Mutations in a minibinder directed at a DUF559 domain-containing protein

The target was the DUF559 domain-containing protein from Robertkochia marina.

Target sequence: MWKGANQQTFLKARELRRHTTESESVMKTLLNSNQFKAYKFRYQHPLGIYIVDFYSHRLQLVIEVDGEYHNTKKQIEFDNKRTEFLEYHNLKVIRFSNRMVLNNIKQVELALRSLIENNFPSAL

Starting binder sequence: QLSDLEEIIKAIVNFMLGKNLRGIKKAEKIAKKVMKQSGDDSSDKEFERAFKKAVKRFKKRRRKRQ

A model of the two together, with the target as the first chain:
Amino acid sequence: MWKGANQQTFLKARELRRHTTESESVMKTLLNSNQFKAYKFRYQHPLGIYIVDFYSHRLQLVIEVDGEYHNTKKQIEFDNKRTEFLEYHNLKVIRFSNRMVLNNIKQVELALRSLIENNFPSAL
Amino acid sequence: QLSDLEEIIKAIVNFMLGKNLRGIKKAEKIAKKVMKQSGDDSSDKEFERAFKKAVKRFKKRRRKRQ
Repeated sequence: MWKGANQQTFLKARELRRHTTESESVMKTLLNSNQFKAYKFRYQHPLGIYIVDFYSHRLQLVIEVDGEYHNTKKQIEFDNKRTEFLEYHNLKVIRFSNRMVLNNIKQVELALRSLIENNFPSAL
Repeated sequence: QLSDLEEIIKAIVNFMLGKNLRGIKKAEKIAKKVMKQSGDDSSDKEFERAFKKAVKRFKKRRRKRQ
């Protein structure tokens, strides 16, 4: 049992981890499908001090699947610094919520296809 | 907190405007295309409100990082 945390906090943390793992699995399956596999997205790829969910070197594109956004000051600042790092290195970042990936994967697929086509029109 | 409409529009806006703010019109076009192709039945007014909210939120976050 994690010291210093009450049972409710521990249970919430465990549930959040499970939910995030499910959404990452769904996204991994999508990115390995025929329409996206040519971009060779790598799962949990290191970039500097950060580990990103999905990275395509060919596209210089990071895809992040985020847990529910709680607007805590620390979480917002951490996410901003991560984004600044990726942008400084000319990496493009798309972020989808866990809910979108789990509940609206068709919209995620269409958005991803359209964003890639718009920014990399000759990439197949 | 955010509706499904607001979530997908936010993702598109954040990406398209991440380089610079010139991408607003193209971000809107892409968002409309995605909503139409996915069979979303949101009204034009609901879409416009969600889109303006996403752009305003993006600009606010970008200023705080400077």

All structures and binding outcomes described here were computed, and none was measured.

The first mutant, Q1H+I8T+R61K, had lower predicted affinity than the starting design. In the binder's first helix, Ile8 had rested against target Phe96, Met100, Gln107 and Ala111; the smaller, polar threonine exchanged that packing for a hydrogen bond to Gln107. Binder His1 lay against target Arg99, and Lys61 made no lasting contact. No single mutation could be blamed, and the starting sequence remained the working design.

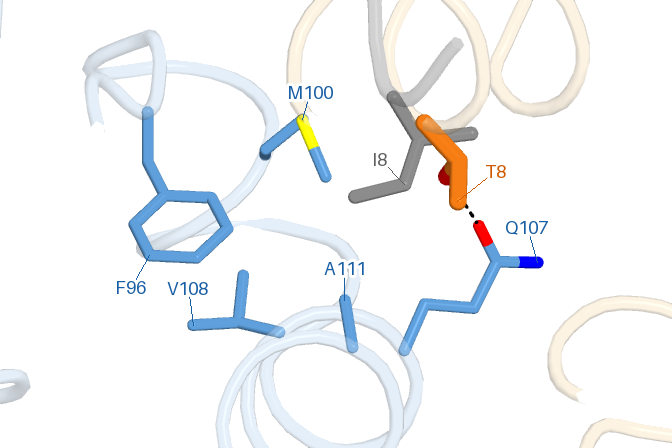
I8T beside target Phe96, Met100, Gln107 and Ala111, with the old side chain gray, the new one orange and target residues blue. These views use one predicted model apiece and draw its polar contacts as dashes; some don't hold up in repeat predictions, and the text doesn't count them.

Predicted affinity increased with A11T+K19Q. Binder Thr11 kept alanine's contact with target Phe96 and added a hydrogen bond to the backbone of Arg95, on a target strand. Binder Gln19 stayed against target Lys92 and now hydrogen-bonded to it. The new bonds, or the removal of a positive charge beside a lysine, may have accounted for the gain. Both mutations entered the working design.

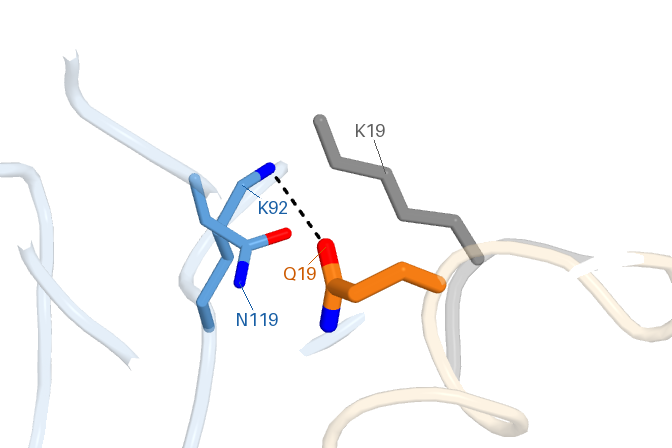
K19Q with target Lys92 and Asn119.

M16F+K33E+R65H was predicted to be very harmful and was discarded. Binder Phe16 met target Leu115 as methionine had, and Glu33 had no stable partner. His65, in the binder's tail, hydrogen-bonded to target Asn80 but lacked arginine's salt bridge to Glu87. Binder Ile12, Lys26 and Ile30 also lost contacts along the target helix bearing Ala111, Leu115 and Asn118, suggesting a poorer fit beyond the mutated sites.

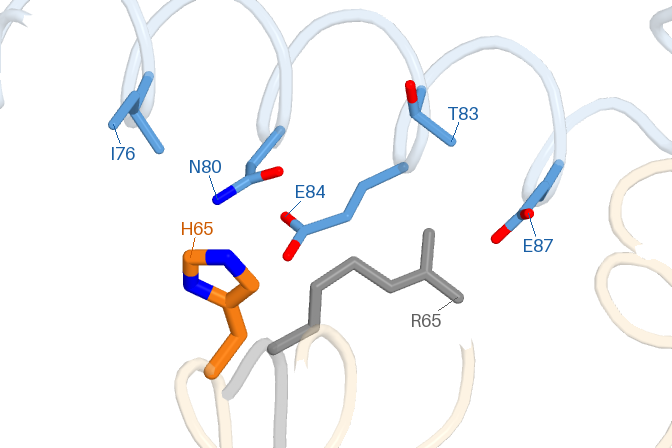
R65H near target Asn80, Glu84 and Glu87.

For F15L+R65P, the predicted effect was strongly negative. Binder Phe15 had spanned target strand residues Lys92, Val93 and Ile94 and helix residues Leu115 and Asn119. Leucine retained Ile94 and Leu115 but otherwise met Phe96 and Ala111, and the binder shifted, losing the bond from its Thr11 to target Arg95. Pro65 gave up the tail's contacts. The aromatic ring may have helped to position the binder, and the working design kept both original residues.

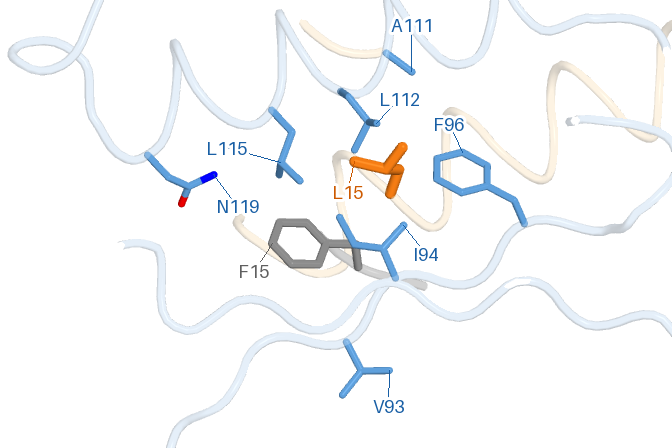
F15L among target Ile94, Phe96, Ala111 and Leu115.

I8W+Q19Y sharply decreased predicted affinity and was set aside. Binder Trp8 reached target Val108 in place of Ala111, while Tyr19 exchanged the hydrogen bond to target Lys92 for one to the Asn119 backbone. Although both rings found surfaces to lie on, binder Leu2 and Asp4 lost their hydrogen bonds to target Arg99 and Asn104. The extra bulk perhaps unseated the binder's N-terminal end.

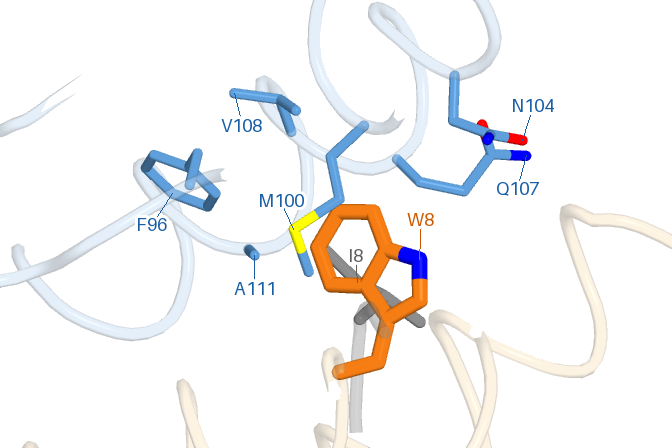
I8W with target Phe96, Met100, Gln107 and Val108.

The mutant E7M+F15R+K26V was predicted to be severely harmful, leaving the working design unchanged. It could not be placed reliably on the target, so its contacts were unknown. Binder Glu7 had formed a salt bridge with target Arg99, and Lys26 had leaned on target Asn118. Introducing a charge into the largely hydrophobic site of binder Phe15 was one plausible cause.

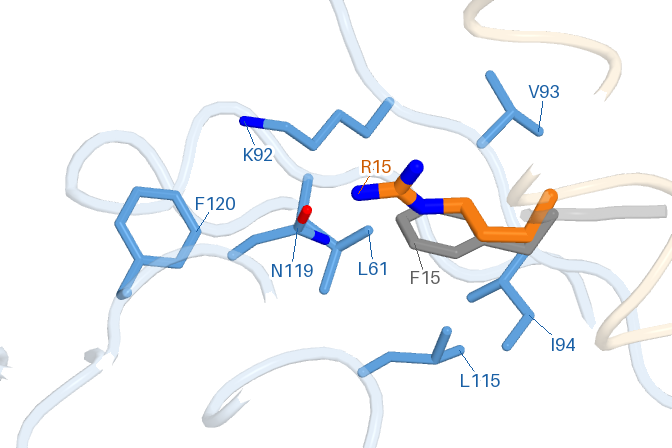
F15R with target Leu61, Lys92, Ile94 and Leu115.

Predicted affinity also fell steeply with F15M+I30R+R65F, which was not retained. No dependable binding arrangement emerged. The mutations removed the ring at binder position 15, put a charge where Ile30 in the second helix had covered target Leu115 and Asn118, and eliminated the arginine paired with target Glu87. Any of these could have contributed.

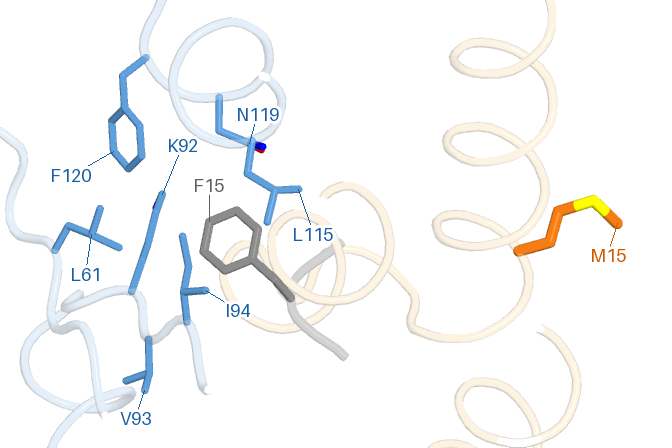
F15M, overlaid on the earlier design's pose, near target Leu61, Ile94, Leu115 and Phe120.

M35K+D40P had a strongly negative predicted effect and was rejected. Its placement on the target was uncertain. Binder Met35 and Asp40 had only grazed target Gln107, so their contacts did not explain the result. Lysine in the second helix or a rigid proline in the following loop may have disturbed the binder's own fold.

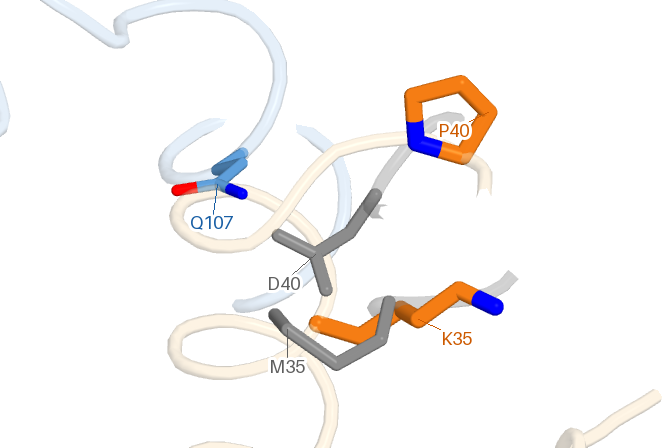
M35K+D40P, overlaid on the earlier design's pose, beside target Gln107.

With E7L+K26E+I30M, predicted affinity decreased, and the working design stood. Binder Leu7 lay against target Ser97, Arg99 and Met100 but could not form glutamate's salt bridge. In the binder's second helix, Glu26 lost contact with target Asn118, and Met30 touched Ser114 instead of Leu115. Packing on target Gln107, Leu110 and Ala111 also thinned, consistent with a looser fit along that helix.

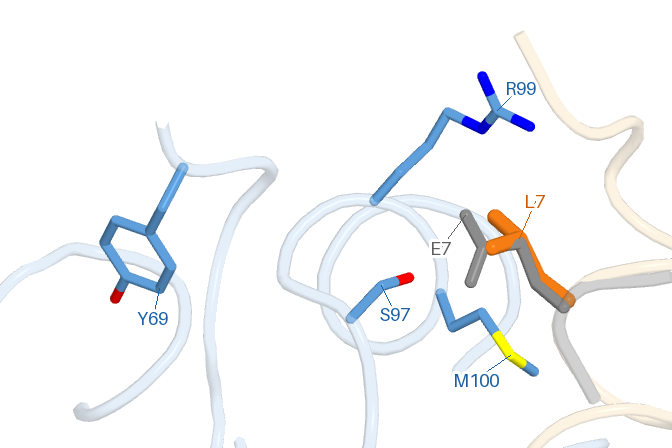
E7L beside target Ser97, Arg99 and Met100.

S3D+E7L+K33I was predicted to be harmful and was dropped. Binder Leu7 still touched target Arg99 and Met100, but the salt bridge was gone, as were the backbone hydrogen bonds from binder positions 2 and 3 to Arg99. Ile33 made no persistent contact. A new bond from binder Lys26 to the backbone of target Asn118 apparently did not compensate.

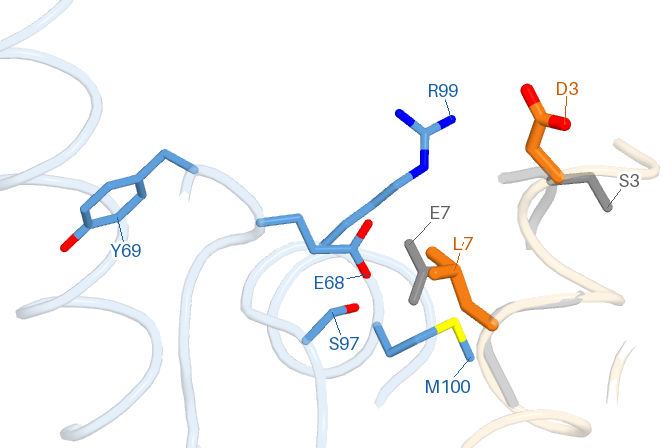
S3D+E7L with target Glu68, Tyr69, Arg99 and Met100.

A large decrease in predicted affinity followed F15M+Q19E+Q37A, and none of these was adopted. Binder Met15 reached only target Ile94 and Leu115, a fraction of the surface that phenylalanine had covered. Binder Glu19 did not engage target Lys92 despite its opposite charge, and Ala37 scarcely reached target Leu110. Reduced contact at all three sites offered a likely explanation.

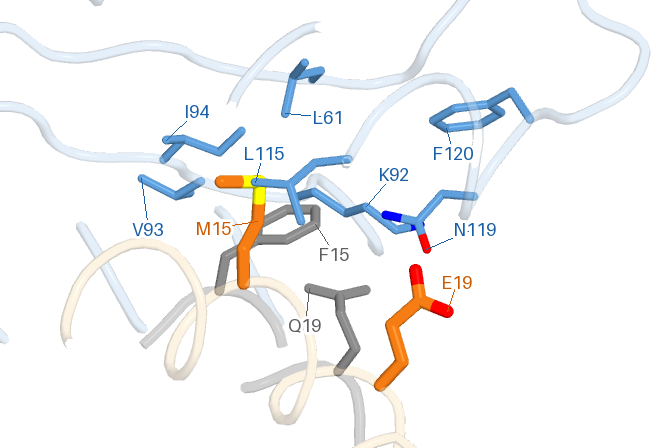
F15M+Q19E near target Lys92, Ile94, Leu115 and Asn119.

The predicted effect of Q1L+S3N+Q37N was strongly negative, so the working design was kept. Binder position 1 remained free of the target, and Asn37 preserved the contact with target Leu110. Binder positions 2 and 3 both lost their backbone hydrogen bonds to target Arg99. That may have mattered, but other contacts were gained, and the size of the decrease was not well explained.

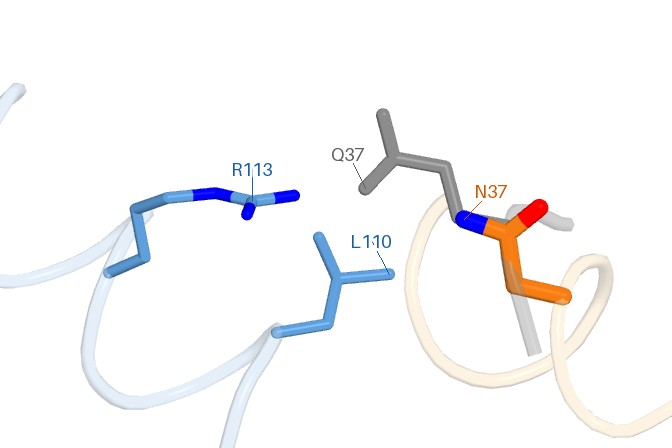
Q37N with target Leu110 and Arg113.

L2Q+V34S greatly reduced predicted affinity and was not carried forward. Binder Gln2 lacked the backbone hydrogen bond to target Arg99. Binder Val34 had sat against target Leu110 and Ala111, which serine only brushed. A small hydroxyl side chain probably suited this nonpolar patch poorly, although the two mutations were not tested apart.

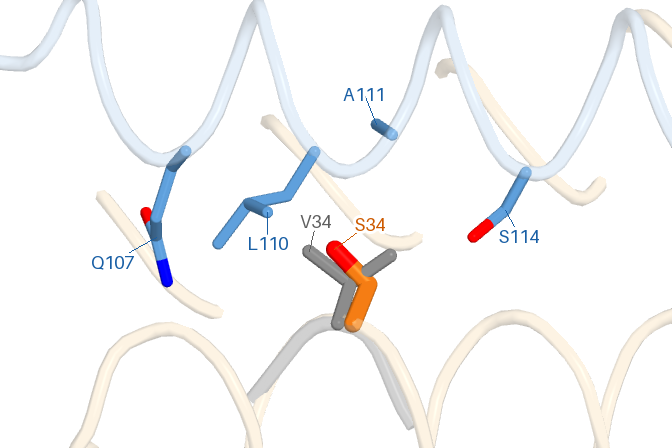
V34S facing target Gln107, Leu110 and Ala111.

I8T+M16E+Q37E was predicted to be helpful, and all three mutations joined the working design. Binder Thr8 traded isoleucine's broader packing for a hydrogen bond to target Gln107. Binder Glu16 stayed against target Leu115 while hydrogen-bonding to Asn119, and Glu37 exchanged contact with target Leu110 for a salt bridge to Arg113. Binder Ile12 moved from target Ala111 to Leu115, and binder Glu7 lost its salt bridge, which therefore seemed dispensable here. Since I8T had earlier accompanied a predicted decrease, the gain may have come from the glutamates or from the combination.

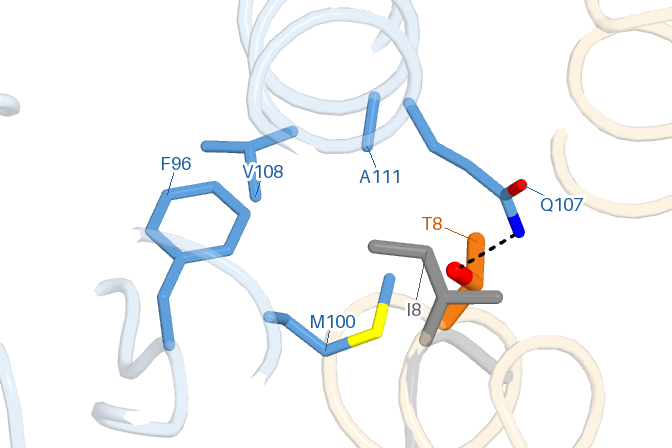
I8T among target Phe96, Met100, Gln107 and Ala111.

Against this new working design, T11L+F15N+V34N decreased predicted affinity markedly and was abandoned. No trustworthy complex was obtained. Leucine lacked the hydroxyl that binder Thr11 could offer the backbone of target Arg95, and the asparagines put polar amides where binder Phe15 and Val34 had covered hydrophobic surface. Together they probably undermined the packing of both helices on the target.

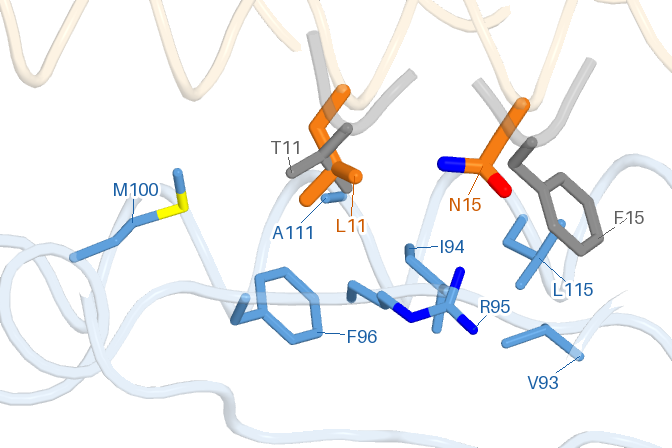
T11L+F15N with target Ile94, Arg95, Phe96 and Leu115.

S3T+D41N was predicted to be harmless, with essentially no change, and the working design stayed as it was. Binder Thr3 made only glancing contact with target Arg99, as serine had, and loop position 41 had no steady target partner with either residue. Such conservative changes at peripheral sites presumably left the interface much as before.

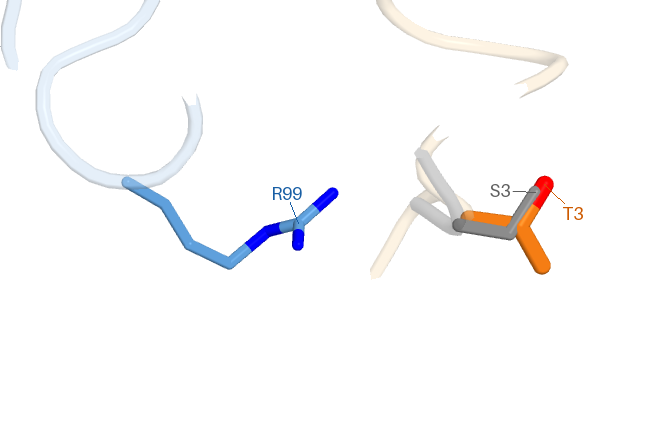
S3T beside target Arg99.

The best design overall carried I8T+A11T+M16E+K19Q+Q37E. Its predicted affinity was far higher than that of the starting design, and its interface was modelled with confidence.

Final binder sequence: QLSDLEETIKTIVNFELGQNLRGIKKAEKIAKKVMKESGDDSSDKEFERAFKKAVKRFKKRRRKRQ

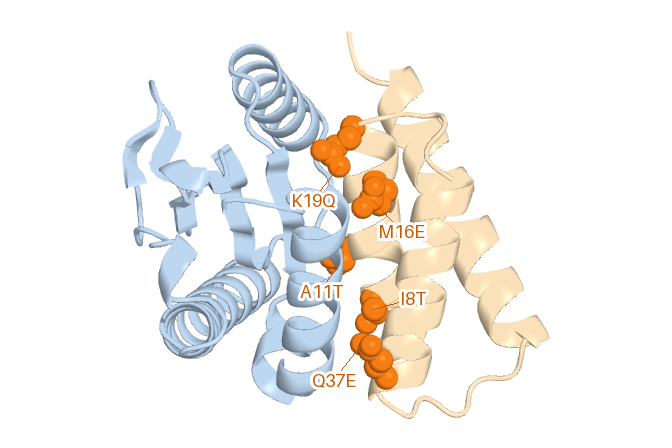
The final complex, with the target pale blue, the binder pale orange and side chains that differ from the start as orange spheres.

The predictions favored a hydrophobic center on the binder's first two helices. Binder Phe15 bridged the target strand around Ile94 and the helix around Leu115, while binder Ile12, Ile30 and Val34 together covered target Leu110, Ala111 and Leu115. Every mutant replacing Phe15 or Val34 had much lower predicted affinity, though each carried other mutations too.

Around that center, the predictions favored polar binder residues with specific target partners: Asp4 with Arg99 and Asn104, Thr8 with Gln107, Thr11 with the Arg95 backbone, Glu16, Gln19 and Lys26 with Asn119, Glu37 with Arg113, and Arg65 with Glu87. With the same caution about combined mutations, they argued against losing the ring at binder position 15, placing polar residues at 30 or 34, adding large aromatics at 8 and 19, using leucine at 7, pairing lysine at 35 with proline at 40, or detaching the binder's N-terminal backbone from target Arg99.